The starting design is an antibody Fv set against an XRE family transcriptional regulator from Flavobacteriaceae.

Target: MQRICIYSKDICWITGKSERYARDILRDIRLLHKKKKHQLITIAEACDYLGLPYDQVCELLNRRT

Starting design: VH: QVQLQQPGAELVKPGASVKLSCKASGYDLSELIFNWVKQRPGQGLEWIGNIDTDDGSTNYNEKFKRKATLTVDTSSSTAYMQLSSLTSDDSAVYYCVRSPKYAGIFPYWGQGTLVTVSA VL: DIVMTQAAPSVSVTPGESVSISCRSSKSISSNNGSSSVYWFLQRPGQSPQLLIYRISRRLSGVPDRFSGSGSGTAFTLRISRVEAEDVGVYYCLQSSLSSGTFGAGTKLELK

Backbone model:
């Protein structure tokens, strides 16, 4: 089963940045995509925003399980 | 949803200054960016600069460093741009843009303020 | 600073056909660091610009799939297939980072 959604601790893991930075990134993505409070953020959306390769990030995050 | 309110028009005299406002609603302004863009009638877009609402830090296009001054008032959720020493070249529409903090993306535009510099 | 050049000031296209709009940068724009990239906007007559494409090739939500962006290095392209009357307007490319931004001069799309 592949993960679709991304959370702040995942952003910390893939970027090496702080929890504050990760929350700011998620806020930016919500702004860009006009997300409502309950709507989740996808790995694809985060990769597009951060300029990261989707397949490599997906492989990394799924390997942790 | 982000909404940006800008005055529709400003009529000003040469040599004067004008302070344009951009009031944002729908989101907390404390950690987001305002960009400003100029468009002379029938012409293209020019980026003027931006301001971070969190710490007030600014970046300016070199062409506008002596023309524009960007500020924010967090208590009123309003960004301002002051244009000084106005000439006919400053007659243009001025857009404010609400942007994410960590990317130079311009997703939300105000309707623009038409500044007319006339004797 | 980076200069963005849209060599064609206008293009004419027959409704239903495809068109490409080009934009060239004076310096290579790397997507690896993520801080600088290329964007495409449409400004319809009497309206504010609207974002179509971010990060070279990503369509913003709600933008029809007949718009596509591509490019790397110094050469970037917006392709519009099956052009409709609502696509008429001026298309701008933008290079931007957190601290800077430069628009191309614009390319007007007209219907034949």
């Amino acid at each position: 089963m592949q993960r679709i959604c991304i959370y702040s601790k995942d952003i910390c893991w893939i970027t090496g940045k702080s929890e504050r930075y990760a929350r700011d990134i998620l806020r930016d993505i919500r702004l860009l995509h006009k997300k409502k409070k309950h709507q989740l953020i996808t790995i694809a959306e985060a990769c597009d925003y951060l300029g990261l390769p989707y397949d490599q990030v997906c492989e990394l995050l799924n390997r942790r399980t | 949803q982000v909404q940006l309110q800008q005055p529709g028009a400003e009529l000003v005299k040469p040599g004067a200054s004008v302070k344009l406002s951009c009031k944002a609603s729908g989101y907390d302004l404390s950690e987001l960016i305002f960009n400003w863009v100029k468009q002379r009638p029938g012409q293209g877009l020019e980026w003027i600069g931006n301001i971070d609402t969190d710490d007030g830090s600014t970046n300016y296009n070199e062409k506008f460093k002596r023309k524009a001054t960007l500020t924010v008032d967090t208590s009123s959720s309003t960004a301002y741009m002051q244009l000084s020493s106005l000439t006919s070249d400053d007659s243009a529409v001025y857009y404010c843009v609400r942007s994410p903090k960590y990317a130079g993306i311009f997703p939300y535009w105000g309707q623009g303020t038409l500044v007319t510099v006339s004797a | 600073d980076i200069v963005m050049t849209q060599a064609a000031p206008s293009v004419s296209v027959t409704p239903g056909e495809s068109v490409s709009i080009s934009c060239r940068s004076s310096k290579s724009i790397s997507s690896n660091n993520g801080s600088s990239s290329v964007y495409w906007f449409l400004q319809r007559p009497g309206q504010s610009p609207q974002l179509l494409i971010y990060r070279i090739s990503r369509r913003l939500s709600g933008v029809p799939d007949r718009f596509s962006g591509s490019g790397s290095g110094t050469a970037f392209t917006l392709r519009i297939s099956r052009v409709e009357a609502e696509d008429v307007g001026v298309y701008y490319c933008l290079q931007s980072s957190l601290s800077s931004g430069t628009f191309g001069a614009g390319t007007k799309l007209e219907l034949k």

Numbering runs sequentially along each chain. All structures are computed, and every effect described comes from a model's assessment of the interface, not from measurement.

The heavy-chain CDR-H3 loop lies against the target's helices, with Y102 on target Y21, D24 and I25, and P100 and I105 reaching target L31, L32 and Y49 between them. Heavy-chain E31 pairs with target R20 and R27, and light-chain R58 with target D48.

Does the mutant with heavy-chain K101R and Y102F and light-chain L60W gain or lose affinity? It loses predicted affinity. Originally, the backbones of K101 and Y102 hydrogen-bond to target D28, and L60 rests on target L32. The mutant cannot be placed reliably, so contacts do not explain the loss.

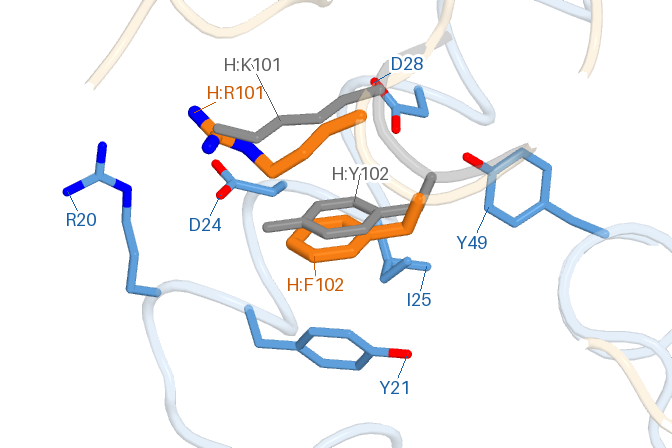
Heavy-chain K101R and Y102F near target R20, Y21 and D28, with old side chains gray, new ones orange and target residues blue. Each close-up shows one of several predicted models, with close polar atoms joined by dashes; the text follows the consensus of the predictions, so the two can differ.

Can light-chain G34W with R55F out-bind the starting design? Yes, by a wide predicted margin. W34 reaches target G51, where glycine made no steady contact, and F55 trades a hydrogen bond to the backbone of target Y49 for packing against that residue. Aromatic rings may suit this edge of the site, though neither swap can be credited alone. This becomes the working design.

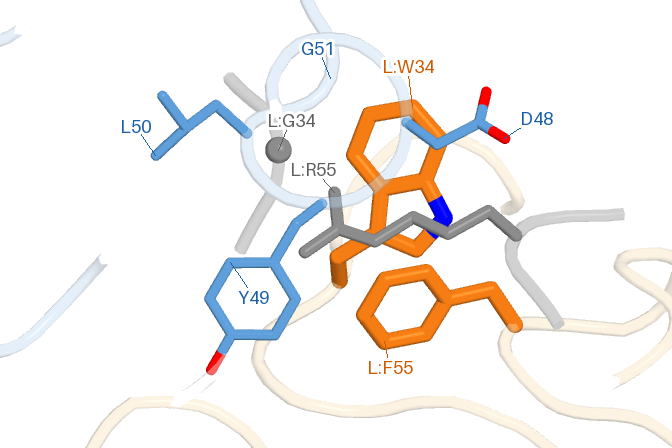
Light-chain G34W and R55F beside target Y49 and G51.

Do heavy-chain Y27I and K101N with light-chain L60G weaken or strengthen the association? They weaken it greatly in the prediction. In the working design, Y27 hydrogen-bonds to the target backbone from K35 to K37, K101's backbone bonds to target D28, and L60 covers target L32. No dependable pose emerges, leaving the cause open.

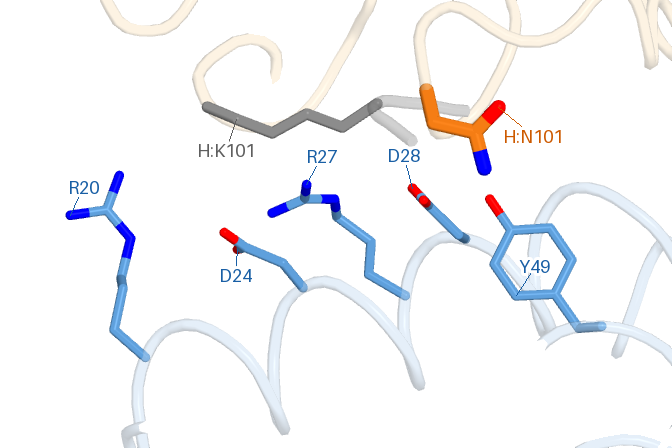
Heavy-chain K101N, laid onto the earlier pose, near target R20, D24 and D28.

Does light-chain Y54W reduce the hold on the target? No, the modelled hold is about the same. Tyrosine at this framework position touches target L32, and tryptophan extends to target D48 and Y49 too. The wider reach brings no evident benefit, and Y54 stays.

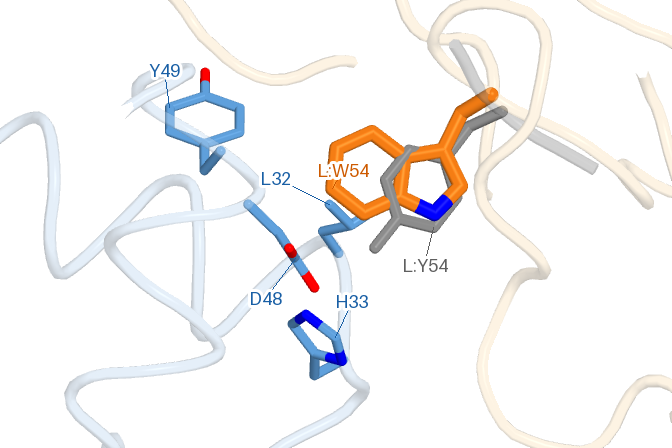
Light-chain Y54W with target L32, D48 and Y49.

Is affinity gained or lost with heavy-chain L32I, K101S and P107L? It is lost, by computation. I32 gives up leucine's contact with target R27 and L31, while S101 keeps the backbone bond to target D28 and L107 still meets target L31 and L32. Elsewhere, heavy-chain P100 leaves target L31 and light-chain L60 leaves target L32, so poorer coverage of these leucines may contribute.

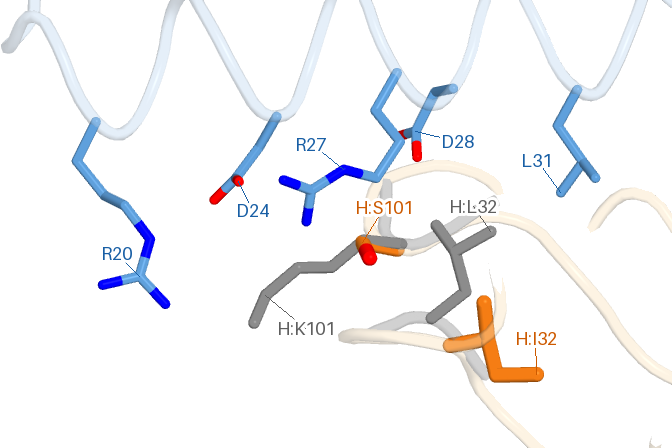
Heavy-chain L32I and K101S near target R27, D28 and L31.

Can heavy-chain Y27Q with light-chain F55Q bind better than the working design? No, it is predicted to fall far short. Q27 only grazes target R30, losing tyrosine's hold on target K35 to K37, and Q55 drops the contact with target Y49. Light-chain W34 also shifts off target G51. Flexible, polar glutamines may be poor substitutes for flat rings here.

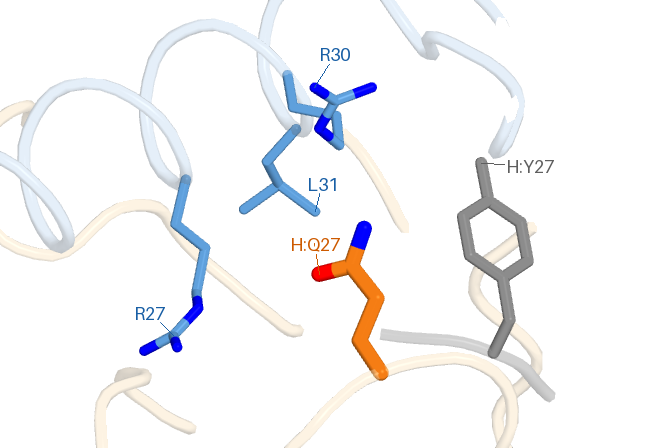
Heavy-chain Y27Q near target R27, R30 and L31, with the old binder laid onto the new pose.

Does heavy-chain P100L make the association weaker or stronger? Stronger, the model says. In the working design, proline touches target D28 and L31; leucine keeps both and also reaches target Y49. The longer nonpolar side chain probably fills the space between them better. L100 joins the working design.

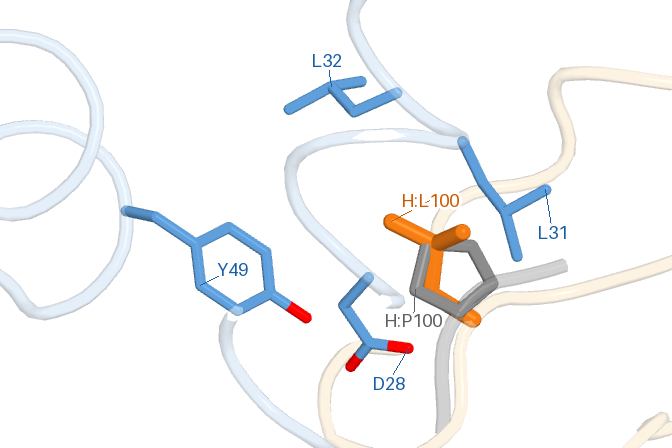
Heavy-chain P100L among target D28, L31, L32 and Y49.

Do heavy-chain D28P and Y102F with light-chain Y54W loosen the grip? No, the predicted grip is essentially unaffected. P28 settles on target R27 and L31, where aspartate had no steady partner. F102 repeats tyrosine's contacts, and W54 exchanges a hydrogen bond to target D48 for broader packing. None is carried forward from this mutant.

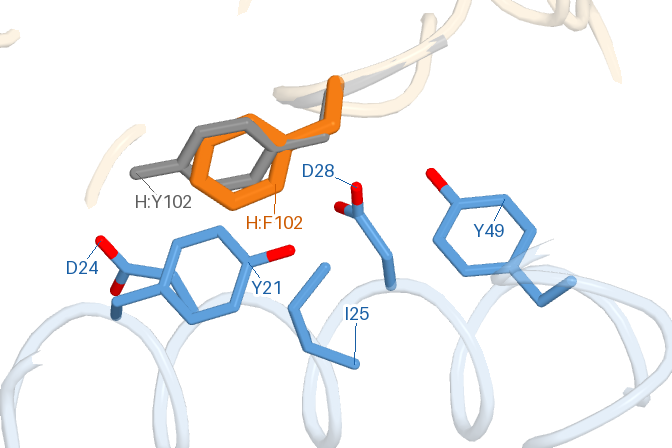
Heavy-chain Y102F against target Y21, D24, I25 and D28.

Does the light-chain Y54F and R58Y mutant gain or lose affinity? It suffers a large predicted loss. F54 still touches target L32 but lacks the hydroxyl that bonded to target D48. Y58 lies against D48 but cannot form arginine's salt bridge. Removing both polar partners of this carboxylate is a plausible cause.

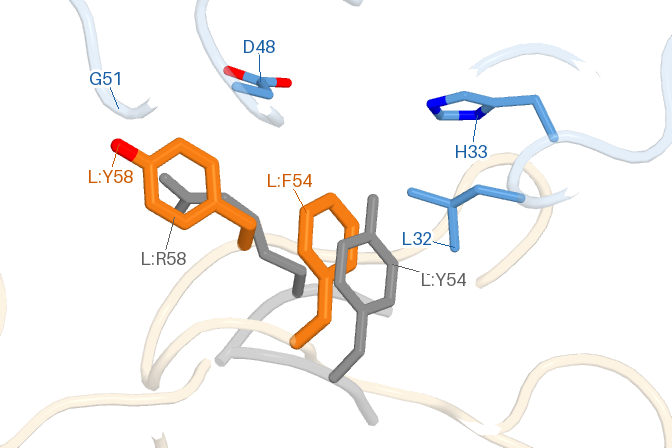
Light-chain Y54F and R58Y near target L32 and D48.

Can heavy-chain I105Q out-bind the working design? No, its expected binding is far weaker. Isoleucine sits on target L32, whereas the glutamine mutant has no trustworthy pose. A polar amide probably suits this hydrophobic spot badly.

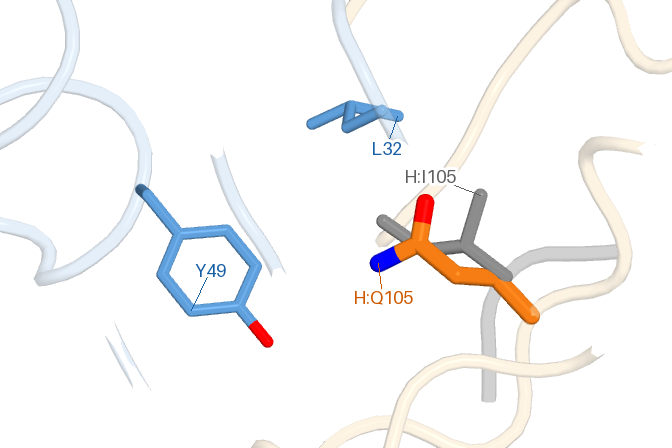
Heavy-chain I105Q beside target L32 and Y49.

Do heavy-chain E31V and K101H weaken or strengthen binding? They weaken it sharply in the model. Glutamate forms salt bridges with target R20 and R27, which valine merely brushes. H101 keeps the backbone bond to target D28 but loses lysine's packing on target D24. Removing charges from this highly charged face may matter, but the swaps' shares are unknown.

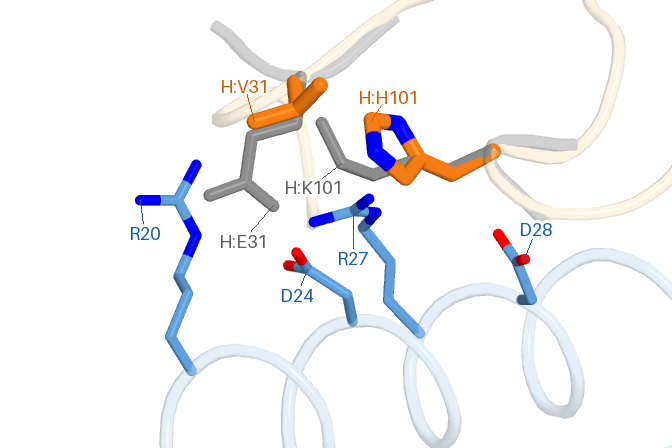
Heavy-chain E31V and K101H near target R20, D24, R27 and D28.

Does heavy-chain D54N reduce how well the binder holds on? No, the computed hold hardly changes. The neutral asparagine loses the CDR-H2 salt bridge with target R20. Meanwhile heavy-chain K101 pairs with target D24 and heavy-chain P107 gains a backbone bond to target K34, which may compensate. D54 stays.

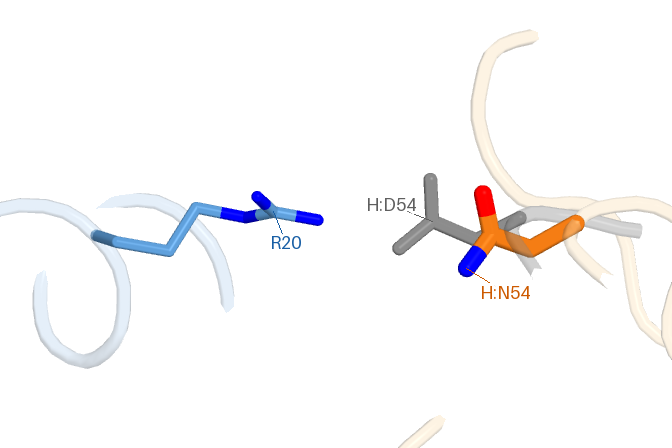
Heavy-chain D54N beside target R20.

Do heavy-chain D28P, L32G and Y102F bring a gain or a loss in affinity? A predicted gain. The previously idle position 28 now places proline on target R27, R30 and L31. G32 just skims target R27, where leucine had no steady contact, and F102 preserves tyrosine's contacts. Heavy-chain E31 exchanges its salt bridges for a backbone bond to target R27.

D28P and Y102F only tied when combined with light-chain Y54W, so perhaps glycine lets CDR-H1 settle differently, although it is never tested alone. All three swaps enter the working design.

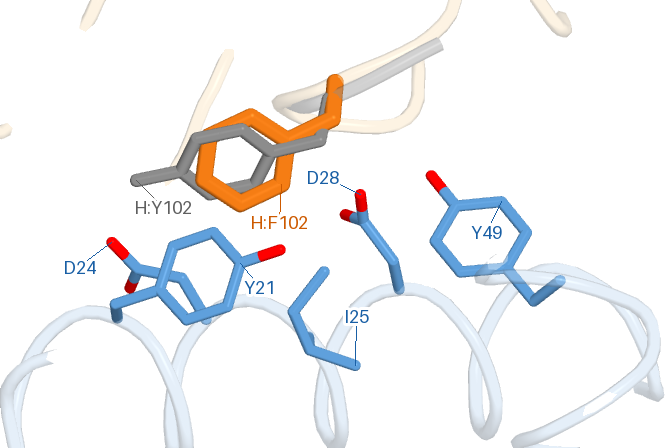
Heavy-chain Y102F with target Y21, D24, I25 and D28.

Can heavy-chain L100V with light-chain S61D bind better than the working design? No, it falls short in the prediction. The shorter valine keeps target D28 and L31 but misses target Y49. D61 hydrogen-bonds to target H33, which serine hardly touched, while light-chain R58 loses its salt bridge to target D48. Either lost contact could contribute.

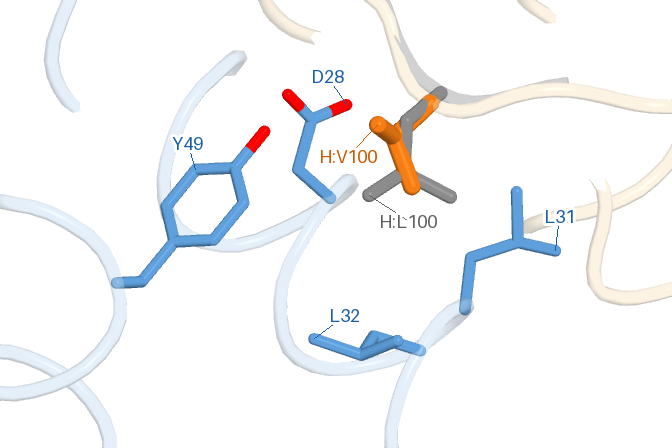
Heavy-chain L100V near target D28, L31 and Y49.

Do heavy-chain S99R and light-chain Y54S weaken or strengthen the association? They are predicted to weaken it. R99 finds no steady partner, where serine grazed target L31. S54 gives up tyrosine's contact with target L32, and heavy-chain L100 slips off target Y49. Thinner cover over this hydrophobic patch is a possible explanation.

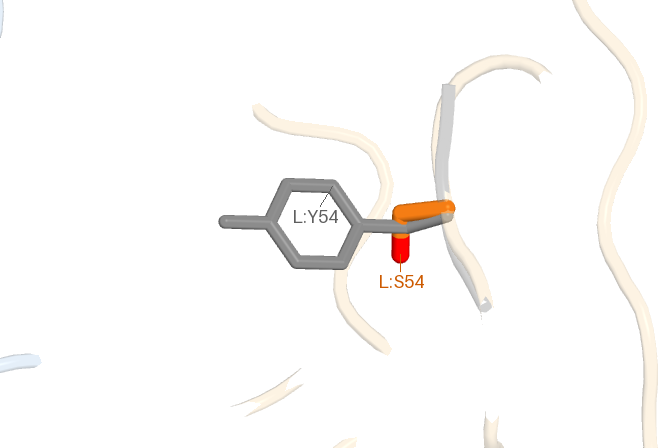
Light-chain Y54S, with the old binder laid onto the new pose and no target residue close enough to draw.

The best design overall carries heavy-chain D28P, L32G, P100L and Y102F with light-chain G34W and R55F. It is predicted to bind far better than the start, with a confidently modelled interface, though F55 no longer shows a steady contact.

Final design: VH: QVQLQQPGAELVKPGASVKLSCKASGYPLSEGIFNWVKQRPGQGLEWIGNIDTDDGSTNYNEKFKRKATLTVDTSSSTAYMQLSSLTSDDSAVYYCVRSLKFAGIFPYWGQGTLVTVSA VL: DIVMTQAAPSVSVTPGESVSISCRSSKSISSNNWSSSVYWFLQRPGQSPQLLIYFISRRLSGVPDRFSGSGSGTAFTLRISRVEAEDVGVYYCLQSSLSSGTFGAGTKLELK

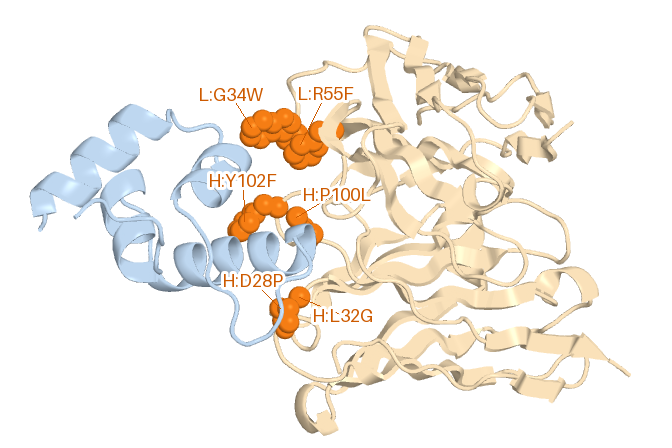
The whole final complex, with the target pale blue, the binder pale orange and side chains that differ from the start as orange spheres.

So what does this target want from a binder? The predictions favor nonpolar cover over target L31, L32 and Y49. The clearest evidence is for heavy-chain L100, long enough to reach Y49, and heavy-chain I105, which sits on L32 along with light-chain Y54 and L60. They also favor an aromatic ring at heavy-chain 102 against target Y21, D24 and I25, with the loop's backbone bonded to target D28.

Around that core, the favored design has heavy-chain Y27 and P28 on target R27 and R30, light-chain W34 on target G51, and positively charged light-chain R58 opposite target D48, though these are judged only through combined swaps. The salt bridges to target R20 look more negotiable.

The predictions argue against a polar side chain at heavy-chain 105 and, less directly, against shortening heavy-chain L100, replacing the ring at heavy-chain 27 or leaving target D48 without a polar partner. Every mutant that replaces heavy-chain K101 also does worse, but always alongside other swaps.